Biochemist: The target is a C2 domain-containing protein from Haemonchus placei: MPSQEQPVGEVSVQVDLFSHPGTGEQKVTVKILAANDLRWQTSSVFKPFVEVHLVGPHLSDKKRKMATKSKPGNWAPKFNETFHFFLGNEGEPEHYELMFQVKDYCFAREDRIVGVGVLQLANVVEQGSCAMWVQLGQRLHIDETGLILLRILSQRQTDEVARDFVRLKSECRHETESTLSASASTQNISR

The starting design is a 65-residue minibinder: SKKEEILELARQIAIALGGYTEEEIEGVLRNADIYADVMSEEQKEEFIELLREMLEFVRARKRNQ

A model of the two together, with the target as the first chain:
Amino acid sequence: MPSQEQPVGEVSVQVDLFSHPGTGEQKVTVKILAANDLRWQTSSVFKPFVEVHLVGPHLSDKKRKMATKSKPGNWAPKFNETFHFFLGNEGEPEHYELMFQVKDYCFAREDRIVGVGVLQLANVVEQGSCAMWVQLGQRLHIDETGLILLRILSQRQTDEVARDFVRLKSECRHETESTLSASASTQNISR
Amino acid sequence: SKKEEILELARQIAIALGGYTEEEIEGVLRNADIYADVMSEEQKEEFIELLREMLEFVRARKRNQ
Repeated sequence: MPSQEQPVGEVSVQVDLFSHPGTGEQKVTVKILAANDLRWQTSSVFKPFVEVHLVGPHLSDKKRKMATKSKPGNWAPKFNETFHFFLGNEGEPEHYELMFQVKDYCFAREDRIVGVGVLQLANVVEQGSCAMWVQLGQRLHIDETGLILLRILSQRQTDEVARDFVRLKSECRHETESTLSASASTQNISR
Repeated sequence: SKKEEILELARQIAIALGGYTEEEIEGVLRNADIYADVMSEEQKEEFIELLREMLEFVRARKRNQ
């Protein structure tokens, strides 16, 4: 069972949402301040850096991935780097997430993922900004199969067949509990 | 190559749904790529089975239109 992996570190981030008053264009500003408590063993010099990914719809013509410089030999690096993601007029922040990957830089071969964490922008919309330590796991815990599929296919929100599949898979997971909910609702209403 | 299977299934689903431009299909593949990179091999296998189910569902629904 891939429950919450043991934490392998954390990343301090500051996220600000901005909507241009004249054009309605949406912008997400992400400051990567630091990483801490990184649990990584390597025989080479450890060279941590943070890769930030914006995931969501309508990003085919936009920059979606940015990275800090690496900080060799440091398990608690300070980055203090700021990045801007532009969503355009069609992007509503609540449909996006930021995925943070701490990686170990390797010049001659593929960088290795130290840990991964996610921040849902739906959780930032009400306040317009957020400052927090994002917990890192070795792997992202994917707790809603339907949500993952919807995010993969969310380039167009008009596809009823895809939405039906996601709904049915979600209901199948909840079928054993739906009987209790329906009964409780009916009884509570009549009282 | 479980990642390659995930990407191919995601492409086939988008094609079967219809109405996606090539640019939108590339967006689907980029999203799938990001998720596949952070899944364990066991998670990928489970996700492949789910994607196969979705592809069959979509094809069945489109045949009945």

How does it sit?

Structural biologist: The structures are models, and all effects on binding are estimates that no experiment has tested. The binder's three helices gather around a target helix bearing Leu149, Ile152 and Leu153. Binder helix 2 also reaches target strand residues Val55 and Met99, while helix 3 lies against target Val161 and Phe165. Each step mutates the best design so far, the working design.

Biochemist: Is the p.Phe57Tyr variant a stronger or weaker binder than the starting design?

Structural biologist: Stronger, by prediction, so it becomes the working design. In helix 3, the ring stays against target Val161, Phe165 and Leu168 but leaves Asp164, while binder Gln43 gains contact with target Ile142. Tyrosine keeps the aromatic surface and adds a hydroxyl that may suit an exposed edge, though the contacts don't clearly explain the gain.

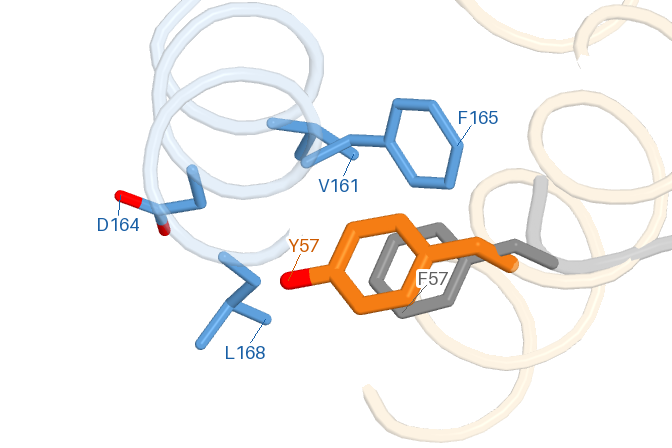
The p.Phe57Tyr site, with the old side chain in gray, the new one in orange, and target Val161, Asp164, Phe165 and Leu168 in blue. Only one of the repeated predictions is pictured each time, with dashes for its possible hydrogen bonds; some don't hold up in repeat predictions, and the text doesn't count them.

Biochemist: Is p.Val38Ser a neutral change as far as binding goes?

Structural biologist: No, it's predicted to be detrimental, and valine stays. Binder Val38, in helix 2, nestles against target Met99, Val116 and Leu140, with a backbone hydrogen bond to Leu140. Serine touches only Leu140 and loses that bond. It is probably too small and polar for this greasy patch.

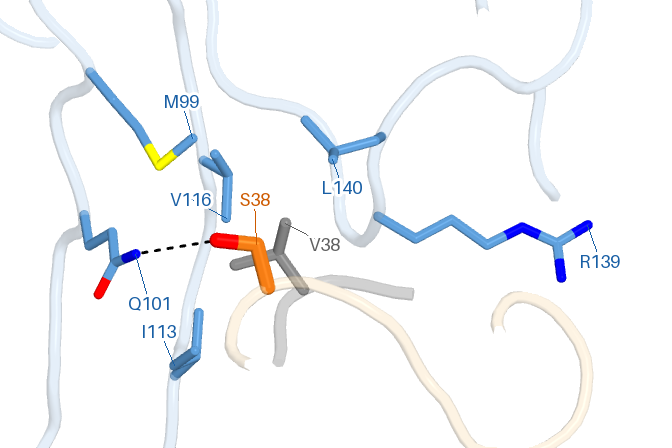
The p.Val38Ser site with target Met99, Val116 and Leu140.

Biochemist: Does the p.Asp37Glu variant retain less affinity than the working design?

Structural biologist: No, its predicted affinity is about the same, and it isn't adopted. Either acid at this helix 2 position only grazes target Ile113, so the extra length seems to find nothing useful.

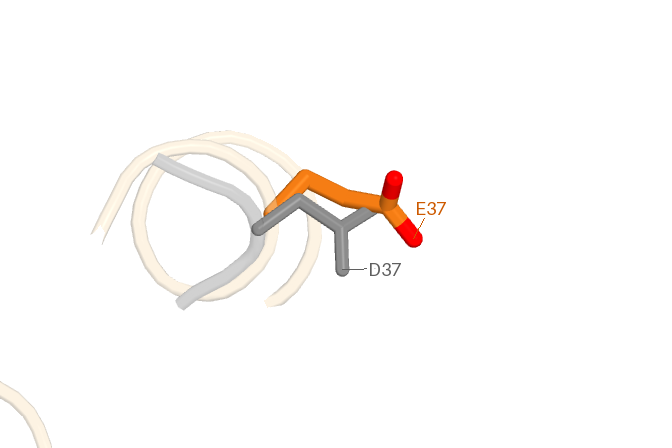
The p.Asp37Glu site, with no target residue near enough to be drawn.

Biochemist: Do p.Ile34Val and p.Phe47Leu together make the binder stickier?

Structural biologist: Yes, stickier in the model, and both are carried forward. In helix 2, Val34 keeps isoleucine's contact with target Met99 but gives up Val55. In helix 3, Phe47 lies against target Thr145, Ile148, Leu149 and Ile152, whereas leucine just brushes the last two. Binder Gln43 moves its hydrogen bond from the backbone of target Leu140 to that of Ile142. Smaller side chains may let the helices settle better, but neither mutation can be credited alone.

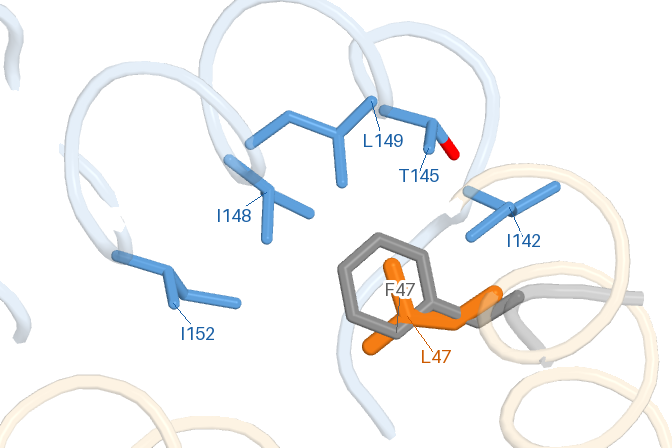
The p.Phe47Leu site with target Ile142, Thr145, Ile148, Leu149 and Ile152.

Biochemist: Does the variant with p.Tyr35Arg, p.Ser40Trp and p.Lys62Ile enhance binding?

Structural biologist: No, it greatly reduces predicted binding and is discarded. Tyr35, in helix 2, hydrogen-bonds to target Glu97 amid Val55, Met99, Leu140, Ile148, Arg151 and Ile152. Arginine forms a salt bridge with Glu97 but loses much of that enclosure, and the binder sits differently. Trp40, in a loop, meets target Gln138 and Arg139, while Ile62 in helix 3 skims Val161. I suspect the lost tyrosine ring, though it isn't tested separately.

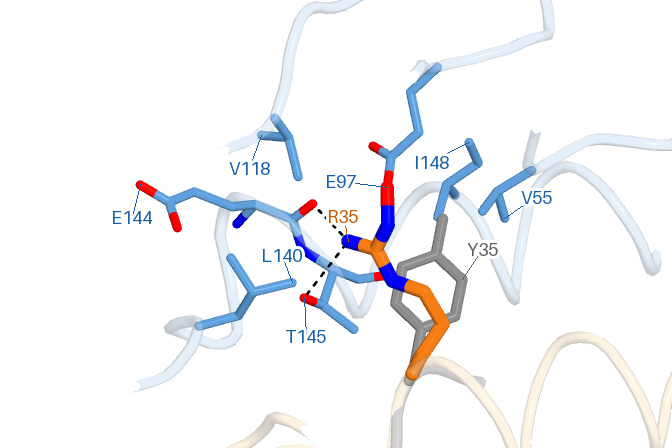
The p.Tyr35Arg site with target Val55, Glu97, Leu140, Thr145 and Ile148.

Biochemist: Do p.Ala10Ile, p.Glu24Gln and p.Tyr57Phe give a stronger or weaker binder?

Structural biologist: Much weaker, as modelled, so none is kept. Ile10 in helix 1 makes firmer contact with target Ile152, and Phe57 adds Asp164 and Leu168. But neutral Gln24 in helix 2 loses glutamate's salt bridge to target Arg156, and binder Asn31 loses its hydrogen bond to the target Arg151 backbone. Those losses may contribute, as may undoing the earlier tyrosine mutation.

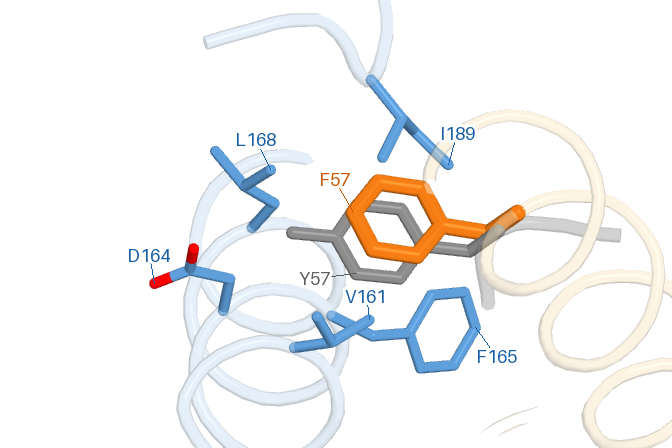
The p.Tyr57Phe site with target Val161, Asp164, Phe165 and Leu168.

Biochemist: Is p.Asn31Ile neutral for binding?

Structural biologist: No, it's predicted to be severely detrimental, so asparagine remains. From helix 2, Asn31 hydrogen-bonds to target Arg64 and the backbones of Gly56 and Arg151. Isoleucine still touches target Val55 and Ile152, but its side chain cannot hydrogen-bond. The amide appears to tie separate parts of the target to the binder, a job hydrophobic contact can't replace.

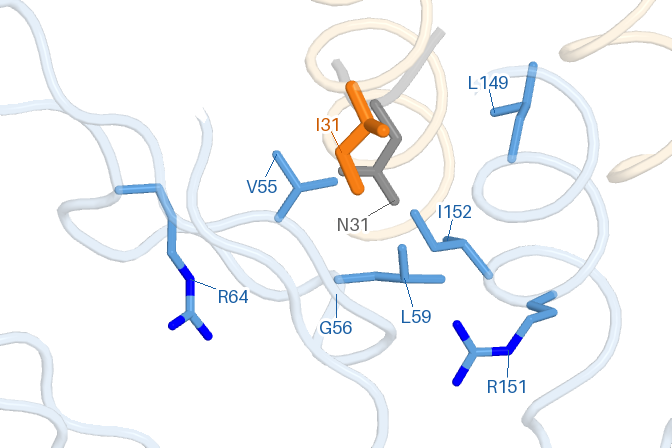
The p.Asn31Ile site with target Val55, Gly56, Arg64, Arg151 and Ile152.

Biochemist: On the present working design, does p.Asp37Glu retain less affinity?

Structural biologist: No, the computed affinity is again about equal, and Asp37 stays. Glutamate still hardly reaches target Ile113. A hydrogen bond appears between binder Tyr20 and target Asp159, without evident benefit.

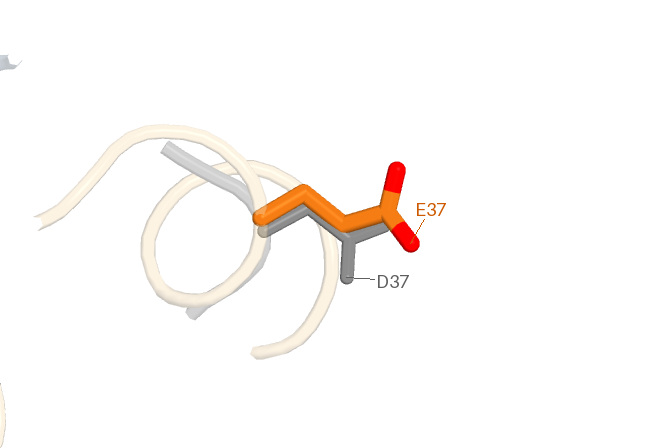
The p.Asp37Glu site, where no target residue lies within drawing range.

Biochemist: Does pairing p.Ala32Phe with p.Tyr57Phe make the binder stickier?

Structural biologist: No, it's expected to be far less sticky, and both are dropped. Ala32 in helix 2 rests against target Ile152, while phenylalanine contacts Leu149 and Leu153 instead. Phe57 again adds target Asp164 and Leu168, but binder Asn31 and Tyr35 lose their hold on target Arg151. The ring at 32 may wedge helix 2 out of place, although the two mutations share the result.

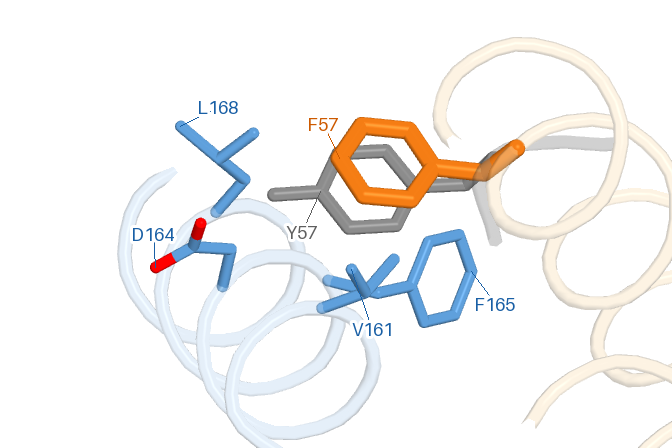
The p.Tyr57Phe site beside target Val161, Asp164, Phe165 and Leu168.

Biochemist: Does p.Gly27Lys enhance binding?

Structural biologist: No, predicted binding falls sharply, so glycine is retained. Gly27 in helix 2 lies near target Arg64 and Gln155, and lysine makes only glancing contact with target Gly56, His58 and Ser154. Binder Glu23 loses target Ser60, and binder Gln43 loses its bond to the target Ile142 backbone. Probably a large side chain is awkward here, and a positive charge near target Arg64 may add to the cost.

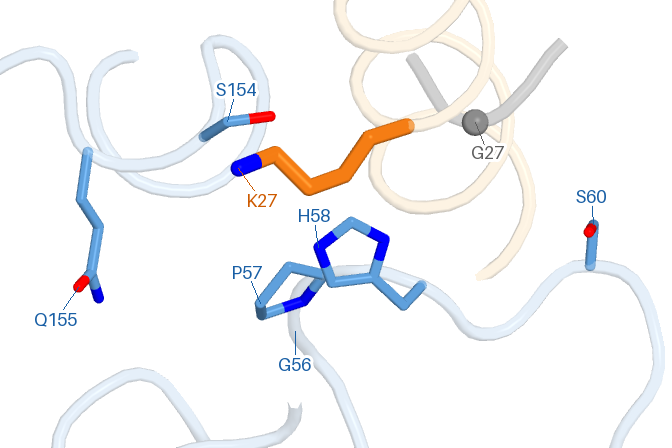
The p.Gly27Lys site with target Gly56, His58, Ser154 and Gln155.

Biochemist: Is the variant with p.Asn31Gln and p.Leu50Ile stronger or weaker?

Structural biologist: Far weaker in the prediction, and it is set aside. Gln31 keeps target Val55 and Ile152 but none of asparagine's hydrogen bonds. Ile50 in helix 3 trades target Leu149 for Leu150, Phe165 and Lys169. That confounds matters, but both replacements at 31 lose the same bonds, suggesting that the amide's reach matters as well as its polarity.

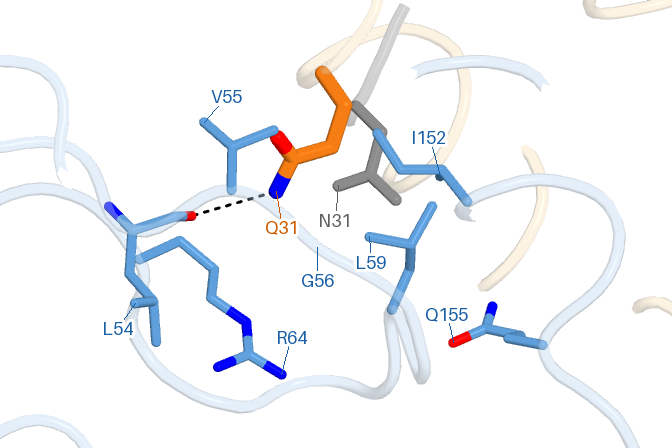
The p.Asn31Gln site with target Val55, Gly56, Arg64 and Ile152.

Biochemist: Are p.Ile13Glu, p.Glu23His and p.Ala32Val neutral as a set?

Structural biologist: No, the model finds them highly detrimental, and none survives. Ile13 in helix 1 covers target Leu153, whereas glutamate finds no lasting partner. In helix 2, His23 removes a negative charge near target Asp61 and makes a backbone hydrogen bond to Ser60, while Val32 keeps target Ile152. Binder Tyr20 loses its bond to the target Leu153 backbone. Putting a charge beside that leucine is a plausible culprit, but not an isolated one.

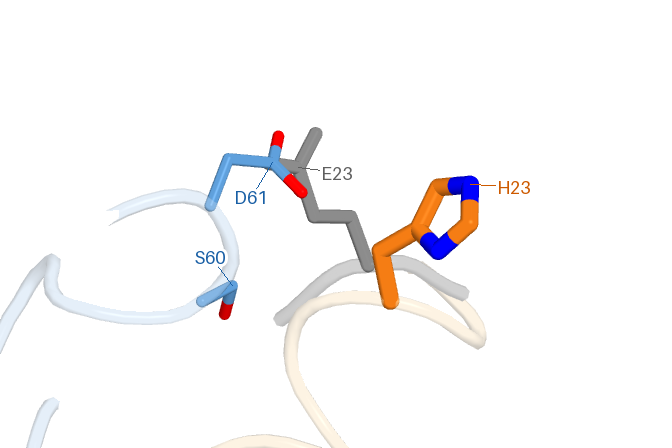
The p.Glu23His site with target Ser60 and Asp61.

Biochemist: Does the variant with p.Glu24Asp, p.Arg30Tyr and p.Glu46Tyr retain less affinity?

Structural biologist: No, it's predicted to hold more, and it becomes the working design. Asp24 preserves the salt bridge to target Arg156. Tyr30 in helix 2 lies against target Arg64 without arginine's repelling charge. In helix 3, Tyr46 settles onto target Ile142, which glutamate scarcely reaches, and binder Met39 regains contact there too. This step alone can't say which mutation helps.

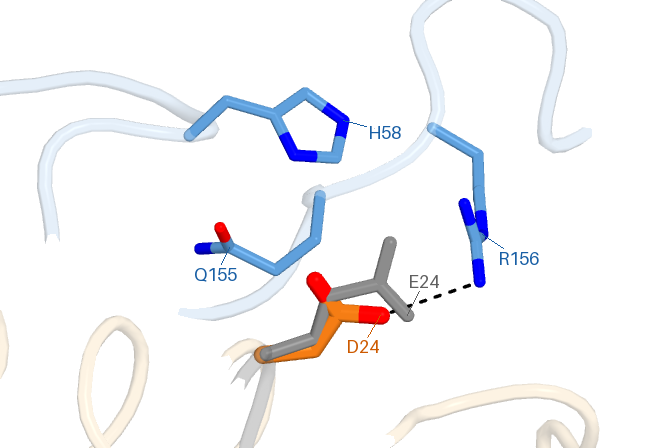
The p.Glu24Asp site with target His58, Gln155 and Arg156.

Biochemist: Does p.Tyr46Glu by itself make the binder stickier?

Structural biologist: No, less sticky by prediction, so Tyr46 stays. Glutamate again has only marginal contact with target Ile142, and binder Gln43 loses its bond to that residue's backbone. This reversal isolates a benefit from tyrosine, probably because its ring covers a hydrophobic side chain that an acid suits poorly.

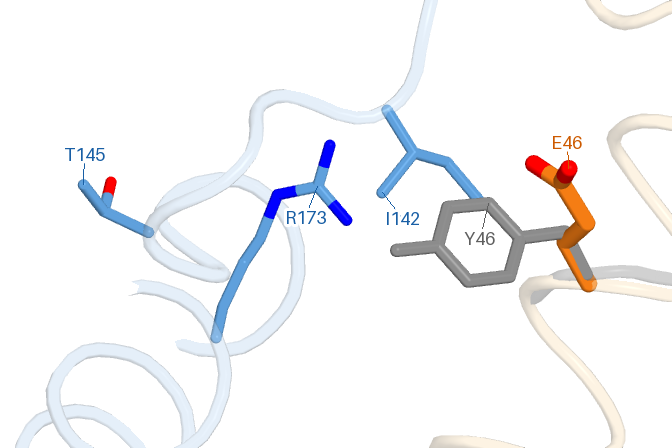
The p.Tyr46Glu site with target Ile142, Thr145 and Arg173.

Biochemist: Do p.Asp24Glu and p.Tyr30Arg enhance binding?

Structural biologist: No, predicted binding is essentially unaltered, and the working design stands. Either acid at 24 pairs with target Arg156. Arg30 restores the positive charge beside target Arg64, and binder Glu26 loses its salt bridge there, while binder Glu23 gains a hydrogen bond to target Ser60. Unless these effects cancel, both positions seem tolerant of these swaps, leaving Tyr46 the likely source of the earlier gain.

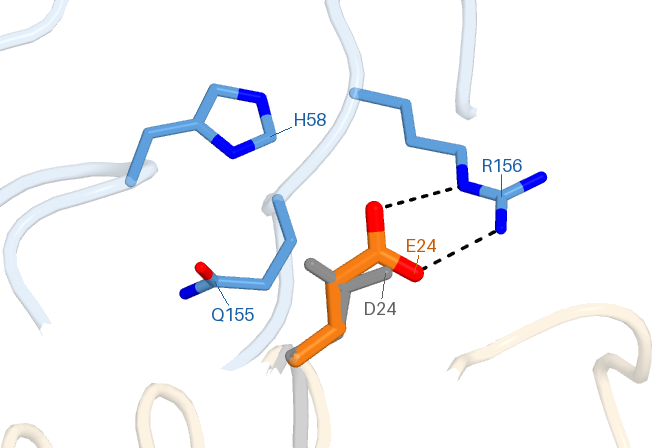
The p.Asp24Glu site with target His58, Gln155 and Arg156.

Biochemist: Do p.Glu23Gly and p.Gly27His give a stronger or weaker binder?

Structural biologist: Weaker, as computed, so neither is taken up. Gly23 exchanges a faint contact with target Ser60 for one with His58. His27 meets target His58 and hydrogen-bonds to Arg64 and the Gly56 backbone, but binder Glu26 loses its salt bridge to target Arg64. The new bonds may not repay the added bulk, or glycine at 23 may loosen helix 2.

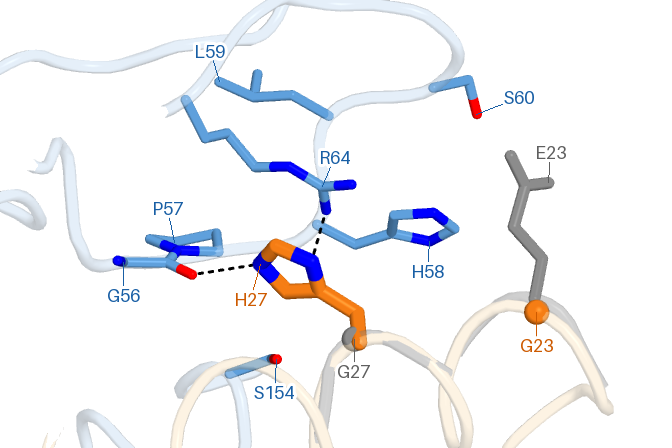
The p.Gly27His and p.Glu23Gly sites with target Gly56, His58, Ser60 and Arg64.

Biochemist: Which design is best overall?

Structural biologist: The one carrying p.Glu24Asp, p.Arg30Tyr, p.Ile34Val, p.Glu46Tyr, p.Phe47Leu and p.Phe57Tyr. It is predicted to bind far better than the start, with a confidently modelled interface.

Its sequence is: SKKEEILELARQIAIALGGYTEEDIEGVLYNADVYADVMSEEQKEYLIELLREMLEYVRARKRNQ

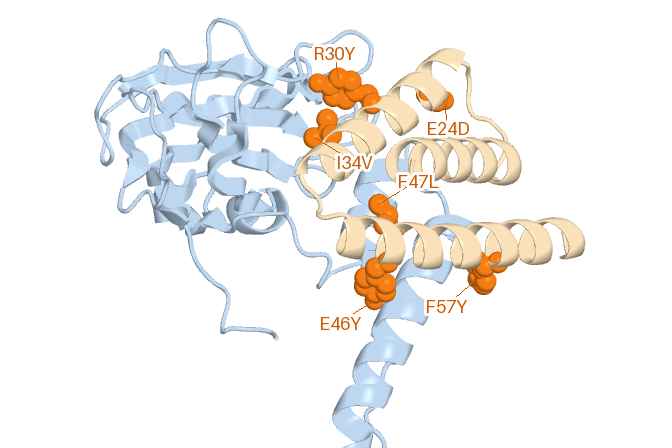
The whole final complex, with the target in pale blue, the binder in pale orange, and side chains that differ from the start as orange spheres.

Biochemist: What does this target want from a binder?

Structural biologist: The predictions favor hydrophobic coverage held by well-placed hydrogen bonds. Single mutations support binder Asn31 reaching the target Gly56 and Arg151 backbones, Val38 against target Met99 and Leu140, Tyr46 over target Ile142, Tyr57 beside target Val161 and Phe165, and glycine at 27.

Combined mutations suggest, less firmly, keeping binder Tyr35 at target Glu97, Ile13 on target Leu153, an acid at 24 for target Arg156, a small residue at 32, and modest hydrophobic side chains at 34 and 47. Either acid serves at 37.

The predictions disfavor bulk at 27 or 32, replacing Asn31, and putting small polar or charged side chains on the hydrophobic patches. Added contacts are no guarantee of better predicted binding, especially when existing hydrogen bonds are lost along the way.